Design review of a nanobody against a DUF2132 domain protein

This site asks a binder to cover hydrophobic side chains while accommodating the acids and bases that lie among them, on a surface built from both helices and loops. The target is a DUF2132 domain-containing protein from Candidatus Nitrospira nitrificans, possibly just one domain of it.

Target sequence: MNQPRSMTHPRDPLHGMTLETIITTLVARHGWAKLGARVPIRCFRHHPTIRSSLTFLRKTPWARKRVEQMFIAELP

Starting nanobody (VHH): EVQLVESGGGLVQAGGSLRLSCAASGRTFSLYAMGWFRQAPGKERTFVARISWSGDITYYADSVKGRFTISRDNAKNTVYLQMNSLKPEDTAIYYCAAIALNPSYRLSYYWGQGTQVTVSS

Predicted structure:
Amino acid sequence: MNQPRSMTHPRDPLHGMTLETIITTLVARHGWAKLGARVPIRCFRHHPTIRSSLTFLRKTPWARKRVEQMFIAELP
Amino acid sequence: EVQLVESGGGLVQAGGSLRLSCAASGRTFSLYAMGWFRQAPGKERTFVARISWSGDITYYADSVKGRFTISRDNAKNTVYLQMNSLKPEDTAIYYCAAIALNPSYRLSYYWGQGTQVTVSS
Repeated sequence: MNQPRSMTHPRDPLHGMTLETIITTLVARHGWAKLGARVPIRCFRHHPTIRSSLTFLRKTPWARKRVEQMFIAELP
Repeated sequence: EVQLVESGGGLVQAGGSLRLSCAASGRTFSLYAMGWFRQAPGKERTFVARISWSGDITYYADSVKGRFTISRDNAKNTVYLQMNSLKPEDTAIYYCAAIALNPSYRLSYYWGQGTQVTVSS
């Protein structure tokens, strides 16, 4: 069993981060087309909105994790 | 969950090269951004390089830019660190990591066991 372990971090650069901020940032950077290509769900491909995407992501852990990983990849 | 095993460390003379590998087992390797970190004796673990889950975005610590290259092969569930122009200050245990966000949206890491790299002058 391999569980994630936190390193000791004096500061957490993501303190107070929310799913809404994550999705808003990714859409601003990439647009819905690229987002839908990387996470193939209908709400990213068919009449996408931030609101509908948040509703779906809050209910759908595999999709939410994929979106989170796109965000992690781009952290400075 | 993911389990990570590093390999490719060893002893090398300054100016030399090594290629580290990190084999992932378990599920969904292609869902994780991956990183390399290092820990010199008596010091804290520090960032070396990071690569996105798709491989299209990389970041490097300033101390290794231009000398080290991170890459990944998702078909082989493996991430690599090509280390060129090695210096004695690169001597450390090198750790592979899978990077995630916990439910509080803070960074969390799945660590490998490490591989020793020793650069002699």

Numbering runs sequentially along each chain, without an antibody numbering scheme. All structures and outcomes here come from computation, not from experiment. Each step mutates the baseline, meaning the best nanobody so far.

Step 1. The mutation p.Asp56Arg reverses the charge of a CDR2 residue that forms a salt bridge with target Arg38. The variant is expected to be a much weaker binder and cannot be placed reliably on the target. A likely reason is that an attractive charge pair becomes a repulsive one.

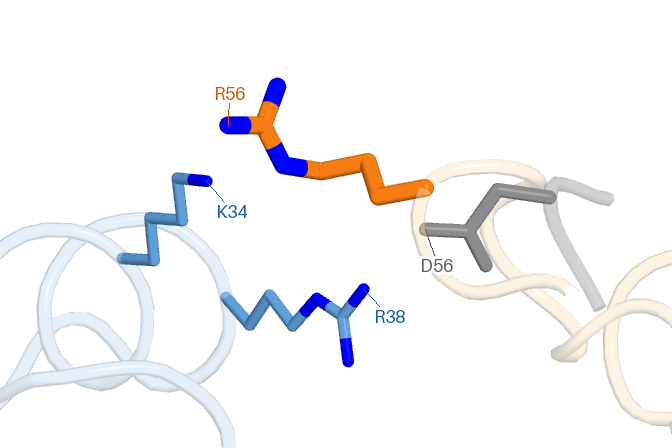
The site of p.Asp56Arg, with the old side chain gray, the new one orange, and target Lys34 and Arg38 blue. Only one of the repeated predictions is pictured each time, with dashes for its possible hydrogen bonds; the text follows the consensus of the predictions, so the two can differ.

Step 2. In p.Arg50Ser/p.Ser52Pro/p.Ser108Pro, the outgoing Arg50 lies against target Leu75 and hydrogen-bonds to its backbone, Ser52 rests on target Ala73, and Ser108 grazes target Pro4 and Ser6. This design comes out far behind in the prediction, with no dependable binding geometry. Serine probably lacks arginine's reach, and the prolines may distort their loops, but these effects cannot be separated.

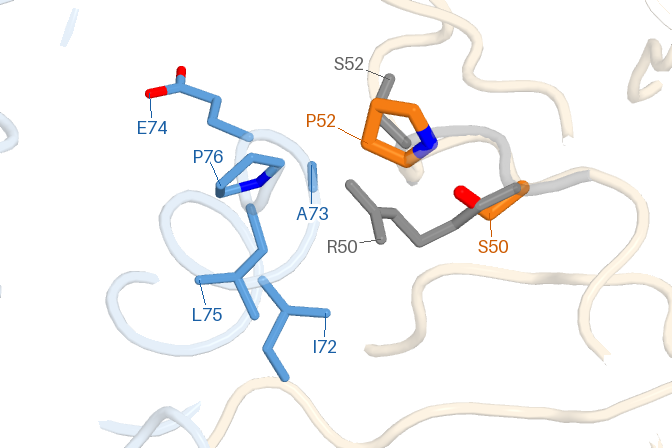
The p.Arg50Ser/p.Ser52Pro mutations, overlaid on the earlier pose beside target Ile72 through Pro76.

Step 3. In CDR3, p.Arg106Tyr replaces an arginine that makes a salt bridge with target Asp12 and a hydrogen bond to target His15. A much weaker binder is expected, and its placement is uncertain. Tyrosine can hydrogen-bond but has no positive charge, so losing the pairing with Asp12 is a plausible cause.

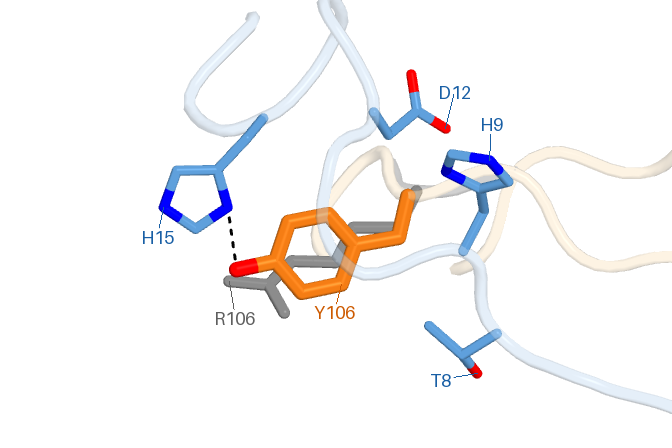
A view of p.Arg106Tyr with target Thr8, His9, Asp12 and His15.

Step 4. The set p.Arg50Ile/p.Leu101Lys/p.Arg106Asn changes both of those arginines, along with a leucine that sits against target Glu68 and Ile72. It comes out far behind in the prediction and yields no trustworthy complex. Lost arginine contacts and a new charge beside a hydrophobic surface could each contribute.

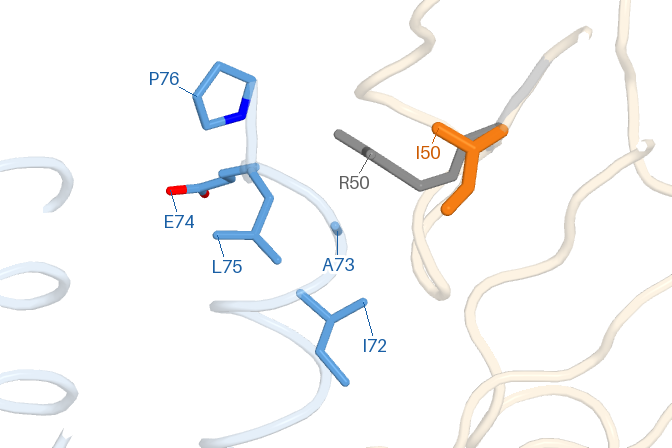
The p.Arg50Ile mutation, superimposed on the earlier pose near target Ile72 through Pro76.

Step 5. With p.Tyr59Arg, CDR2 exchanges a ring that rests on target Leu75 and Pro76 for a flexible cation. The variant is expected to be a stronger binder and becomes the baseline. Arg59 hydrogen-bonds to the backbone of target Leu75, and binder Arg50 gains bonds to the backbone of target Ile72 and Ala73. These donors seem to suit the carbonyls at the helix end, outweighing the loss of Arg106's bond to target His15 and of binder Tyr109's contact with target His9.

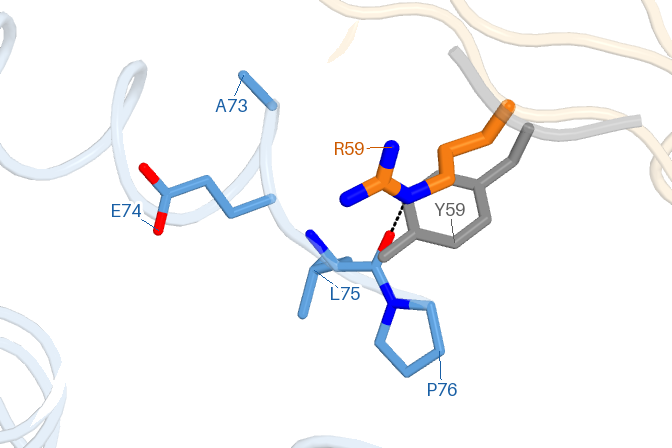
A view of p.Tyr59Arg with target Ala73, Glu74, Leu75 and Pro76.

Step 6. The mutation p.Tyr105Glu replaces a CDR3 ring that nestles against target Met17, Leu19, Ile22 and Glu68 and hydrogen-bonds to that glutamate. In the prediction it falls far behind, without a settled position on the target. Glutamate probably covers the hydrophobic patch poorly and is repelled by Glu68.

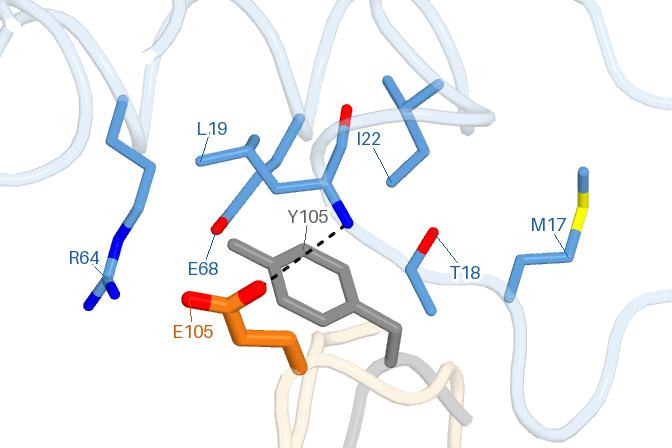
The site of p.Tyr105Glu among target Met17, Leu19, Ile22 and Glu68.

Step 7. In p.Tyr32Arg/p.Arg59Tyr/p.Asn102Glu, the old CDR1 Tyr32 brushes target Gln69, Arg59 bonds to the backbone of target Leu75, and CDR3 Asn102 has no consistent partner. The result is expected to be a much weaker binder, with no reliable geometry. Undoing step 5 may cost something, but the starting design is placed with tyrosine there, so the new charges are also suspect.

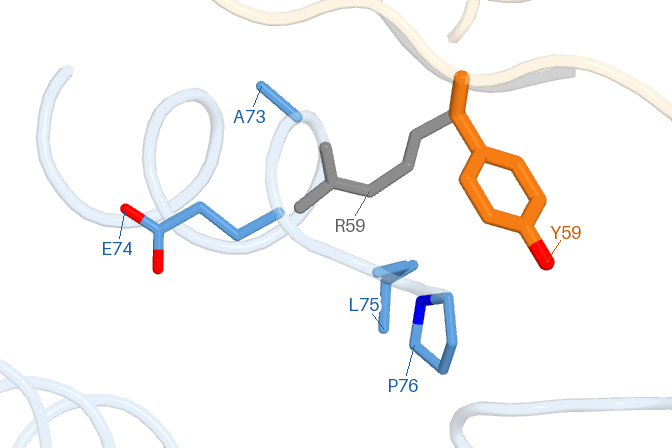
The p.Arg59Tyr mutation beside target Ala73 through Pro76.

Step 8. Near the end of CDR3, p.Tyr109Leu alters a residue that now only skims target Arg5 and Met7. The variant comes out far behind in the prediction and cannot be positioned with confidence. Such light contacts do not explain the loss, although the tyrosine may support the loop's shape.

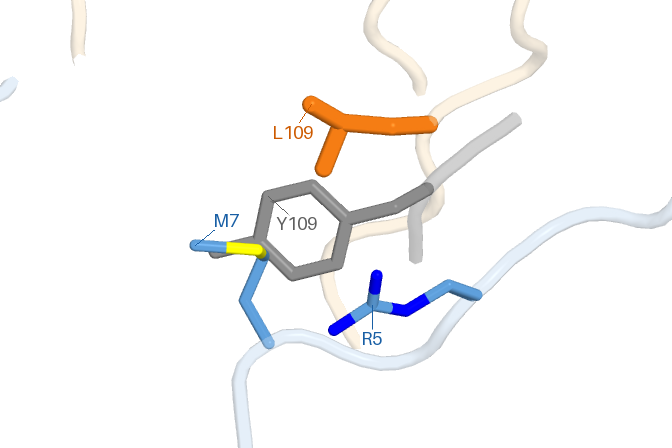
A view of p.Tyr109Leu with target Arg5 and Met7.

Step 9. The set p.Trp53Arg/p.Arg59Gln/p.Ile99Asn replaces a tryptophan lying against target Arg66, the arginine bonded to target Leu75, and an isoleucine that contacts target Ile72 and bonds through its backbone to target Gln69. A much weaker binder is expected, and no clear complex emerges. Repulsion from Arg66, shorter reach at position 59 and poorer cover for Ile72 are all possible causes.

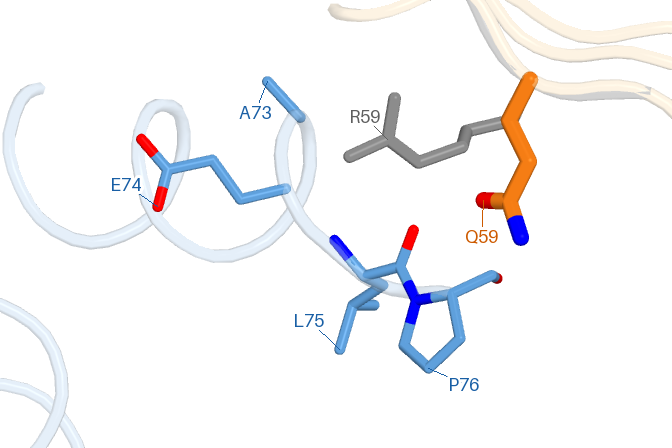
The p.Arg59Gln mutation, overlaid on the earlier pose near target Ala73 through Pro76.

Step 10. In CDR3, p.Leu101Phe enlarges a side chain that contacts target Leu14, Glu68 and Ile72. It comes out ahead in the prediction and is carried forward with Arg59. The ring meets target Met17, Ile22 and Phe71 as well as Glu68 and Ile72, while binder Leu107 also gains contact with Ile72. Phenylalanine appears to fill this largely hydrophobic recess more completely than leucine.

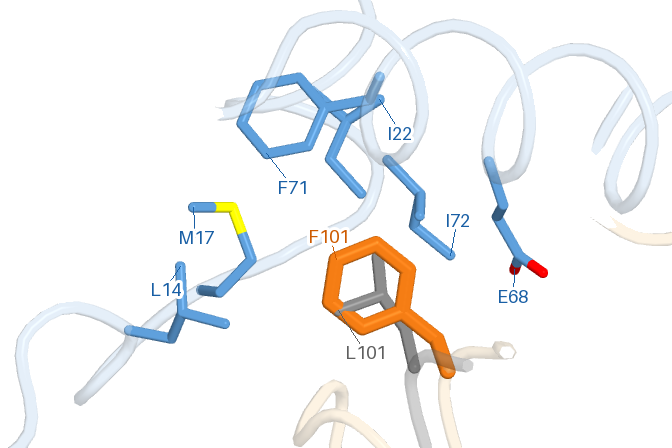
The site of p.Leu101Phe among target Leu14, Met17, Ile22, Glu68, Phe71 and Ile72.

Step 11. The mutation p.Asp56Arg returns on a baseline in which Asp56 has no persistent target contact. It is again expected to be a much weaker binder, with uncertain placement. A broken salt bridge cannot explain this instance, though an arginine disfavored in the vicinity of target Arg38 would fit both steps.

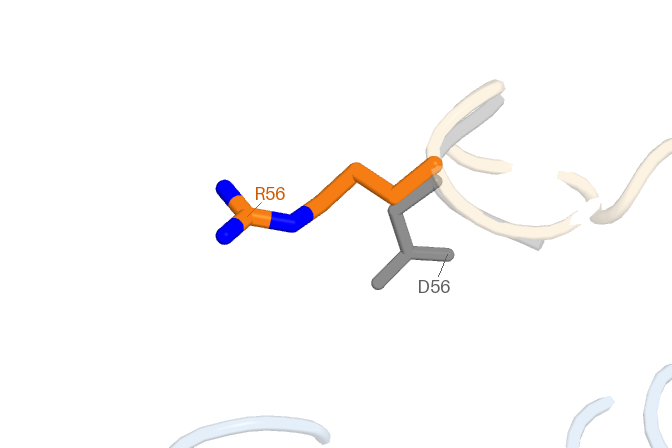
The p.Asp56Arg mutation on the earlier pose, with no target residue near enough to draw.

Step 12. In p.Tyr32Gln/p.Ile99Gln/p.Ser108Leu, the outgoing Tyr32 grazes target Lys65 and Gln69, Ile99 engages target Gln69 and Ile72, and Ser108 rests on target Pro4. The design lands far behind in the prediction, with no dependable pose. As in step 9, a polar residue at position 99 may suit Ile72 poorly, but neither step isolates that change.

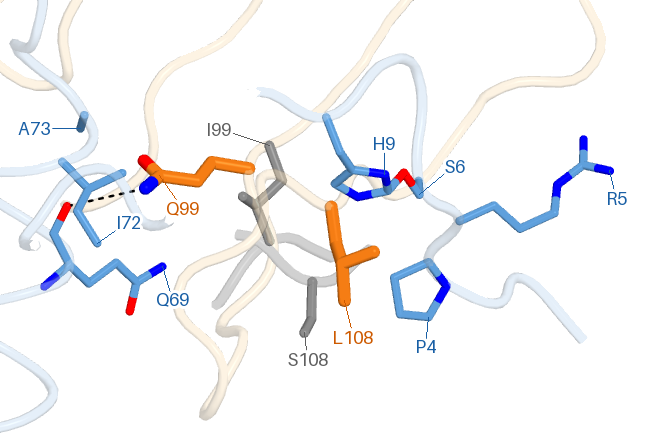
The p.Ile99Gln/p.Ser108Leu mutations with target Pro4, Ser6, Gln69 and Ile72.

Step 13. The set p.Arg50Lys/p.Phe101Trp/p.Tyr105Arg changes the arginine bonded to the backbone of target Ile72, Ala73 and Leu75, plus both rings that cover target Met17, Ile22 and Glu68. The variant is expected to be a much weaker binder, and its contacts are unresolved. Lysine may not reproduce arginine's spread of hydrogen bonds, tryptophan may be too large, and Arg105 would bring charge to a hydrophobic patch.

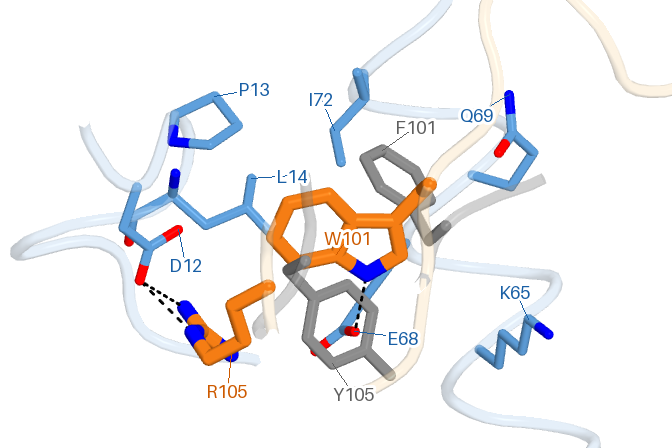
The p.Phe101Trp/p.Tyr105Arg mutations with target Asp12, Leu14, Lys65, Glu68 and Ile72.

Step 14. In CDR2, p.Ile57Phe enlarges a residue that sits against target Ala73. It comes out about level in the prediction, so the baseline keeps isoleucine. The ring reaches target His30, Arg38, Met70 and Glu74, while the backbone hydrogen bonds to target Gln69 pass from binder Ala33 and Ile99 to binder Ser30 and Trp53. The added contact may be offset by this rearrangement.

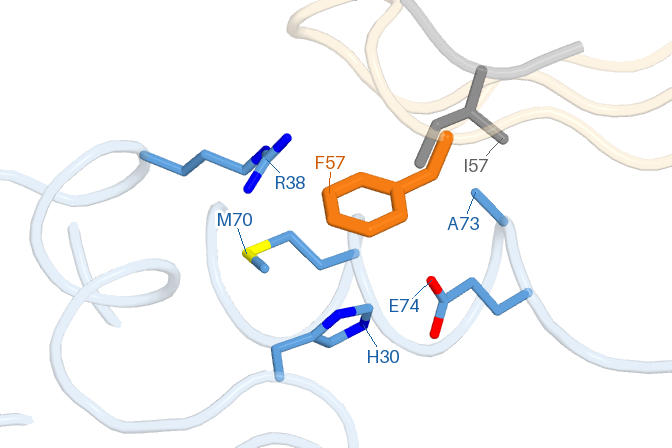
A view of p.Ile57Phe with target His30, Arg38, Met70, Ala73 and Glu74.

Step 15. Before p.Arg59Tyr/p.Phe101Ile/p.Asn102Asp, Arg59 only brushes target Ala73 through Leu75, Phe101 occupies its recess, and Asn102 lacks a steady partner. The variant comes out far behind in the prediction. Tyr59 meets target Pro76, Asp102 grazes target Ser6, and binder Asp56 regains its bridge to target Arg38. Ile101 still contacts target Glu68 and Ile72 but misses Met17, Ile22 and Phe71, making an underfilled recess a plausible contributor.

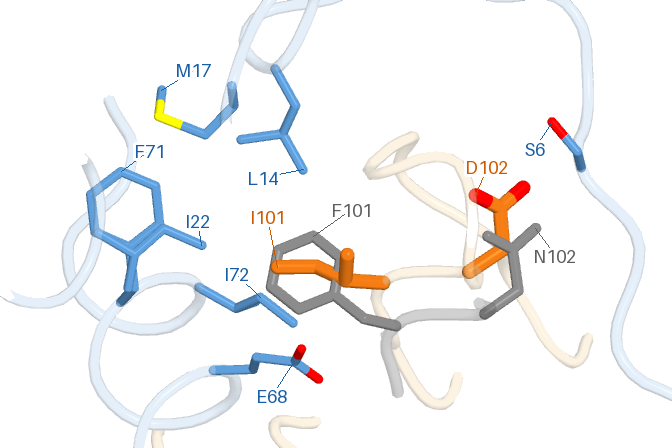
The p.Phe101Ile/p.Asn102Asp mutations with target Ser6, Met17, Ile22, Glu68, Phe71 and Ile72.

Step 16. The set p.Tyr32Ile/p.Ile57Phe/p.Phe101Val replaces the tyrosine skimming target Lys65 and Gln69, the isoleucine on target Ala73, and the ring in the recess. A much weaker binder is expected, and the nanobody shifts on the target. Ile32 now contacts target Glu68, Gln69 and Ile72, Phe57 meets target Arg38, Gln69 and Met70, and Val101 merely grazes target Leu14. Binder Trp53 leaves target Arg66 and Gln69. Because p.Ile57Phe alone is roughly neutral, suspicion falls on the emptied recess, the change at position 32, or the combination.

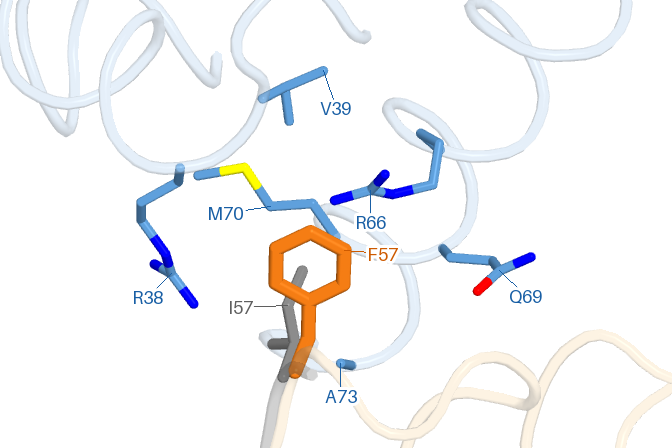
The p.Ile57Phe mutation near target Arg38, Gln69 and Met70, with the old binder overlaid on the new pose.

Step 17. In p.Leu31Thr/p.Ile57Val/p.Ala100Asp, the old CDR1 Leu31 lies against target Lys65, Ile57 contacts target Ala73, and CDR3 Ala100 lightly touches target Gln69 and Ile72. The design comes out ahead in the prediction, and all three mutations enter the baseline. Asp100 forms a salt bridge with Lys65 and a hydrogen bond to Gln69, despite the like charge of target Glu68 nearby. Thr31 and Val57 make only glancing contacts, and binder Asp56 pairs with target Arg38 again. The added polar contacts may explain the gain, though no mutation here is tested alone.

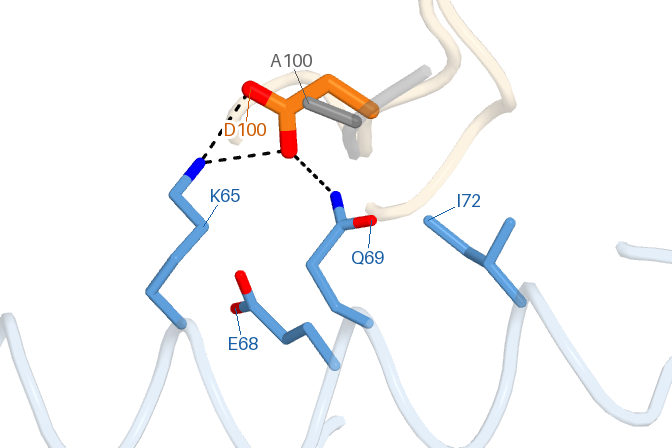
The site of p.Ala100Asp among target Lys65, Glu68, Gln69 and Ile72.

Step 18. The set p.Thr31His/p.Arg59Leu/p.Tyr105Asn changes a threonine grazing target Gln69, an arginine skimming target Ala73 through Leu75, and the tyrosine on target Met17, Leu19, Ile22 and Glu68. It is expected to be a much weaker binder and has no reliable placement. Asparagine is probably too small and polar for the tyrosine's patch, consistent with step 6, but the other mutations may share responsibility.

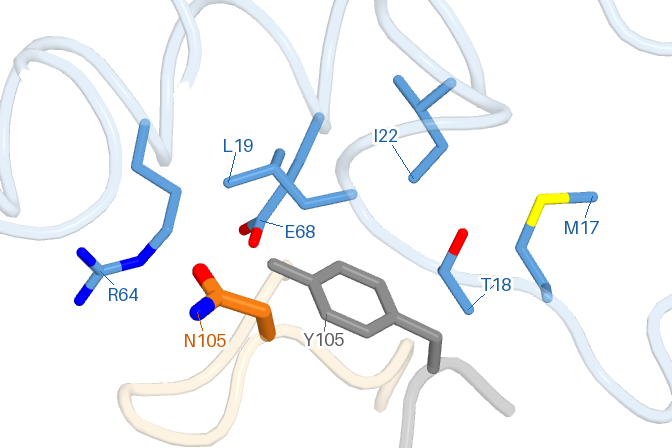
The p.Tyr105Asn mutation, superimposed on the earlier pose near target Met17, Leu19, Ile22 and Glu68.

The best design overall is the one from step 17, which carries p.Leu31Thr/p.Ile57Val/p.Tyr59Arg/p.Ala100Asp/p.Leu101Phe. It is expected to be a much stronger binder than the starting nanobody, and its interface is modelled with confidence.

Final sequence: EVQLVESGGGLVQAGGSLRLSCAASGRTFSTYAMGWFRQAPGKERTFVARISWSGDVTRYADSVKGRFTISRDNAKNTVYLQMNSLKPEDTAIYYCAAIDFNPSYRLSYYWGQGTQVTVSS

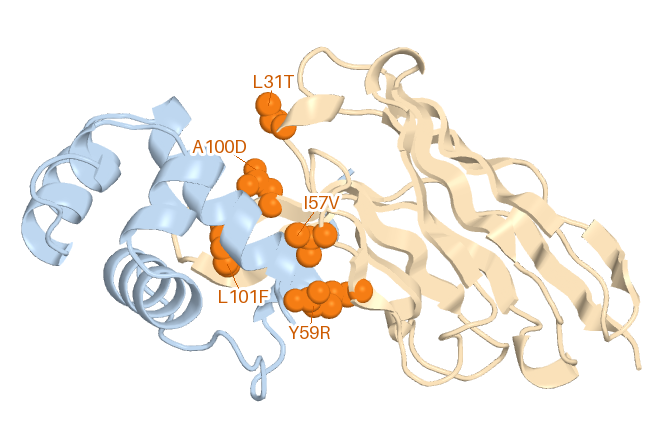
The whole final complex, with the target pale blue, the binder pale orange, and side chains that differ from the start as orange spheres.

The predictions favor a binder whose CDR3 covers the target's hydrophobic surface with two aromatic rings. Phe101 fits among target Leu14, Ile22, Phe71 and Ile72, while Tyr105 covers target Met17, Leu19 and Ile22 and hydrogen-bonds to target Glu68. The binder's aliphatic Ile99 and Leu107 add cover around Ile72, and its Trp53 lies along target Arg66 and Gln69.

Around that core, the favored design matches the target's polar groups locally. Binder Arg106 pairs with target Asp12, Asp56 with target Arg38, and Asp100 with target Lys65, although the separate value of Asp100 is untested. Binder Arg50 donates hydrogen bonds to the target's C-terminal backbone, and arginine is preferred to tyrosine at nearby position 59. The backbone of binder Ala33 and Ile99 holds target Gln69.

The predictions disfavor arginine at binder position 56, glutamate at 105, tyrosine at 106 and, for reasons the contacts leave open, leucine at 109. Replacing Arg50 or Trp53, making position 99 polar, or putting isoleucine, valine, tryptophan or lysine at 101 also looks risky, though that evidence comes only from combined mutations. Position 57 tolerates some variety, but a larger ring there adds contact without a predicted gain.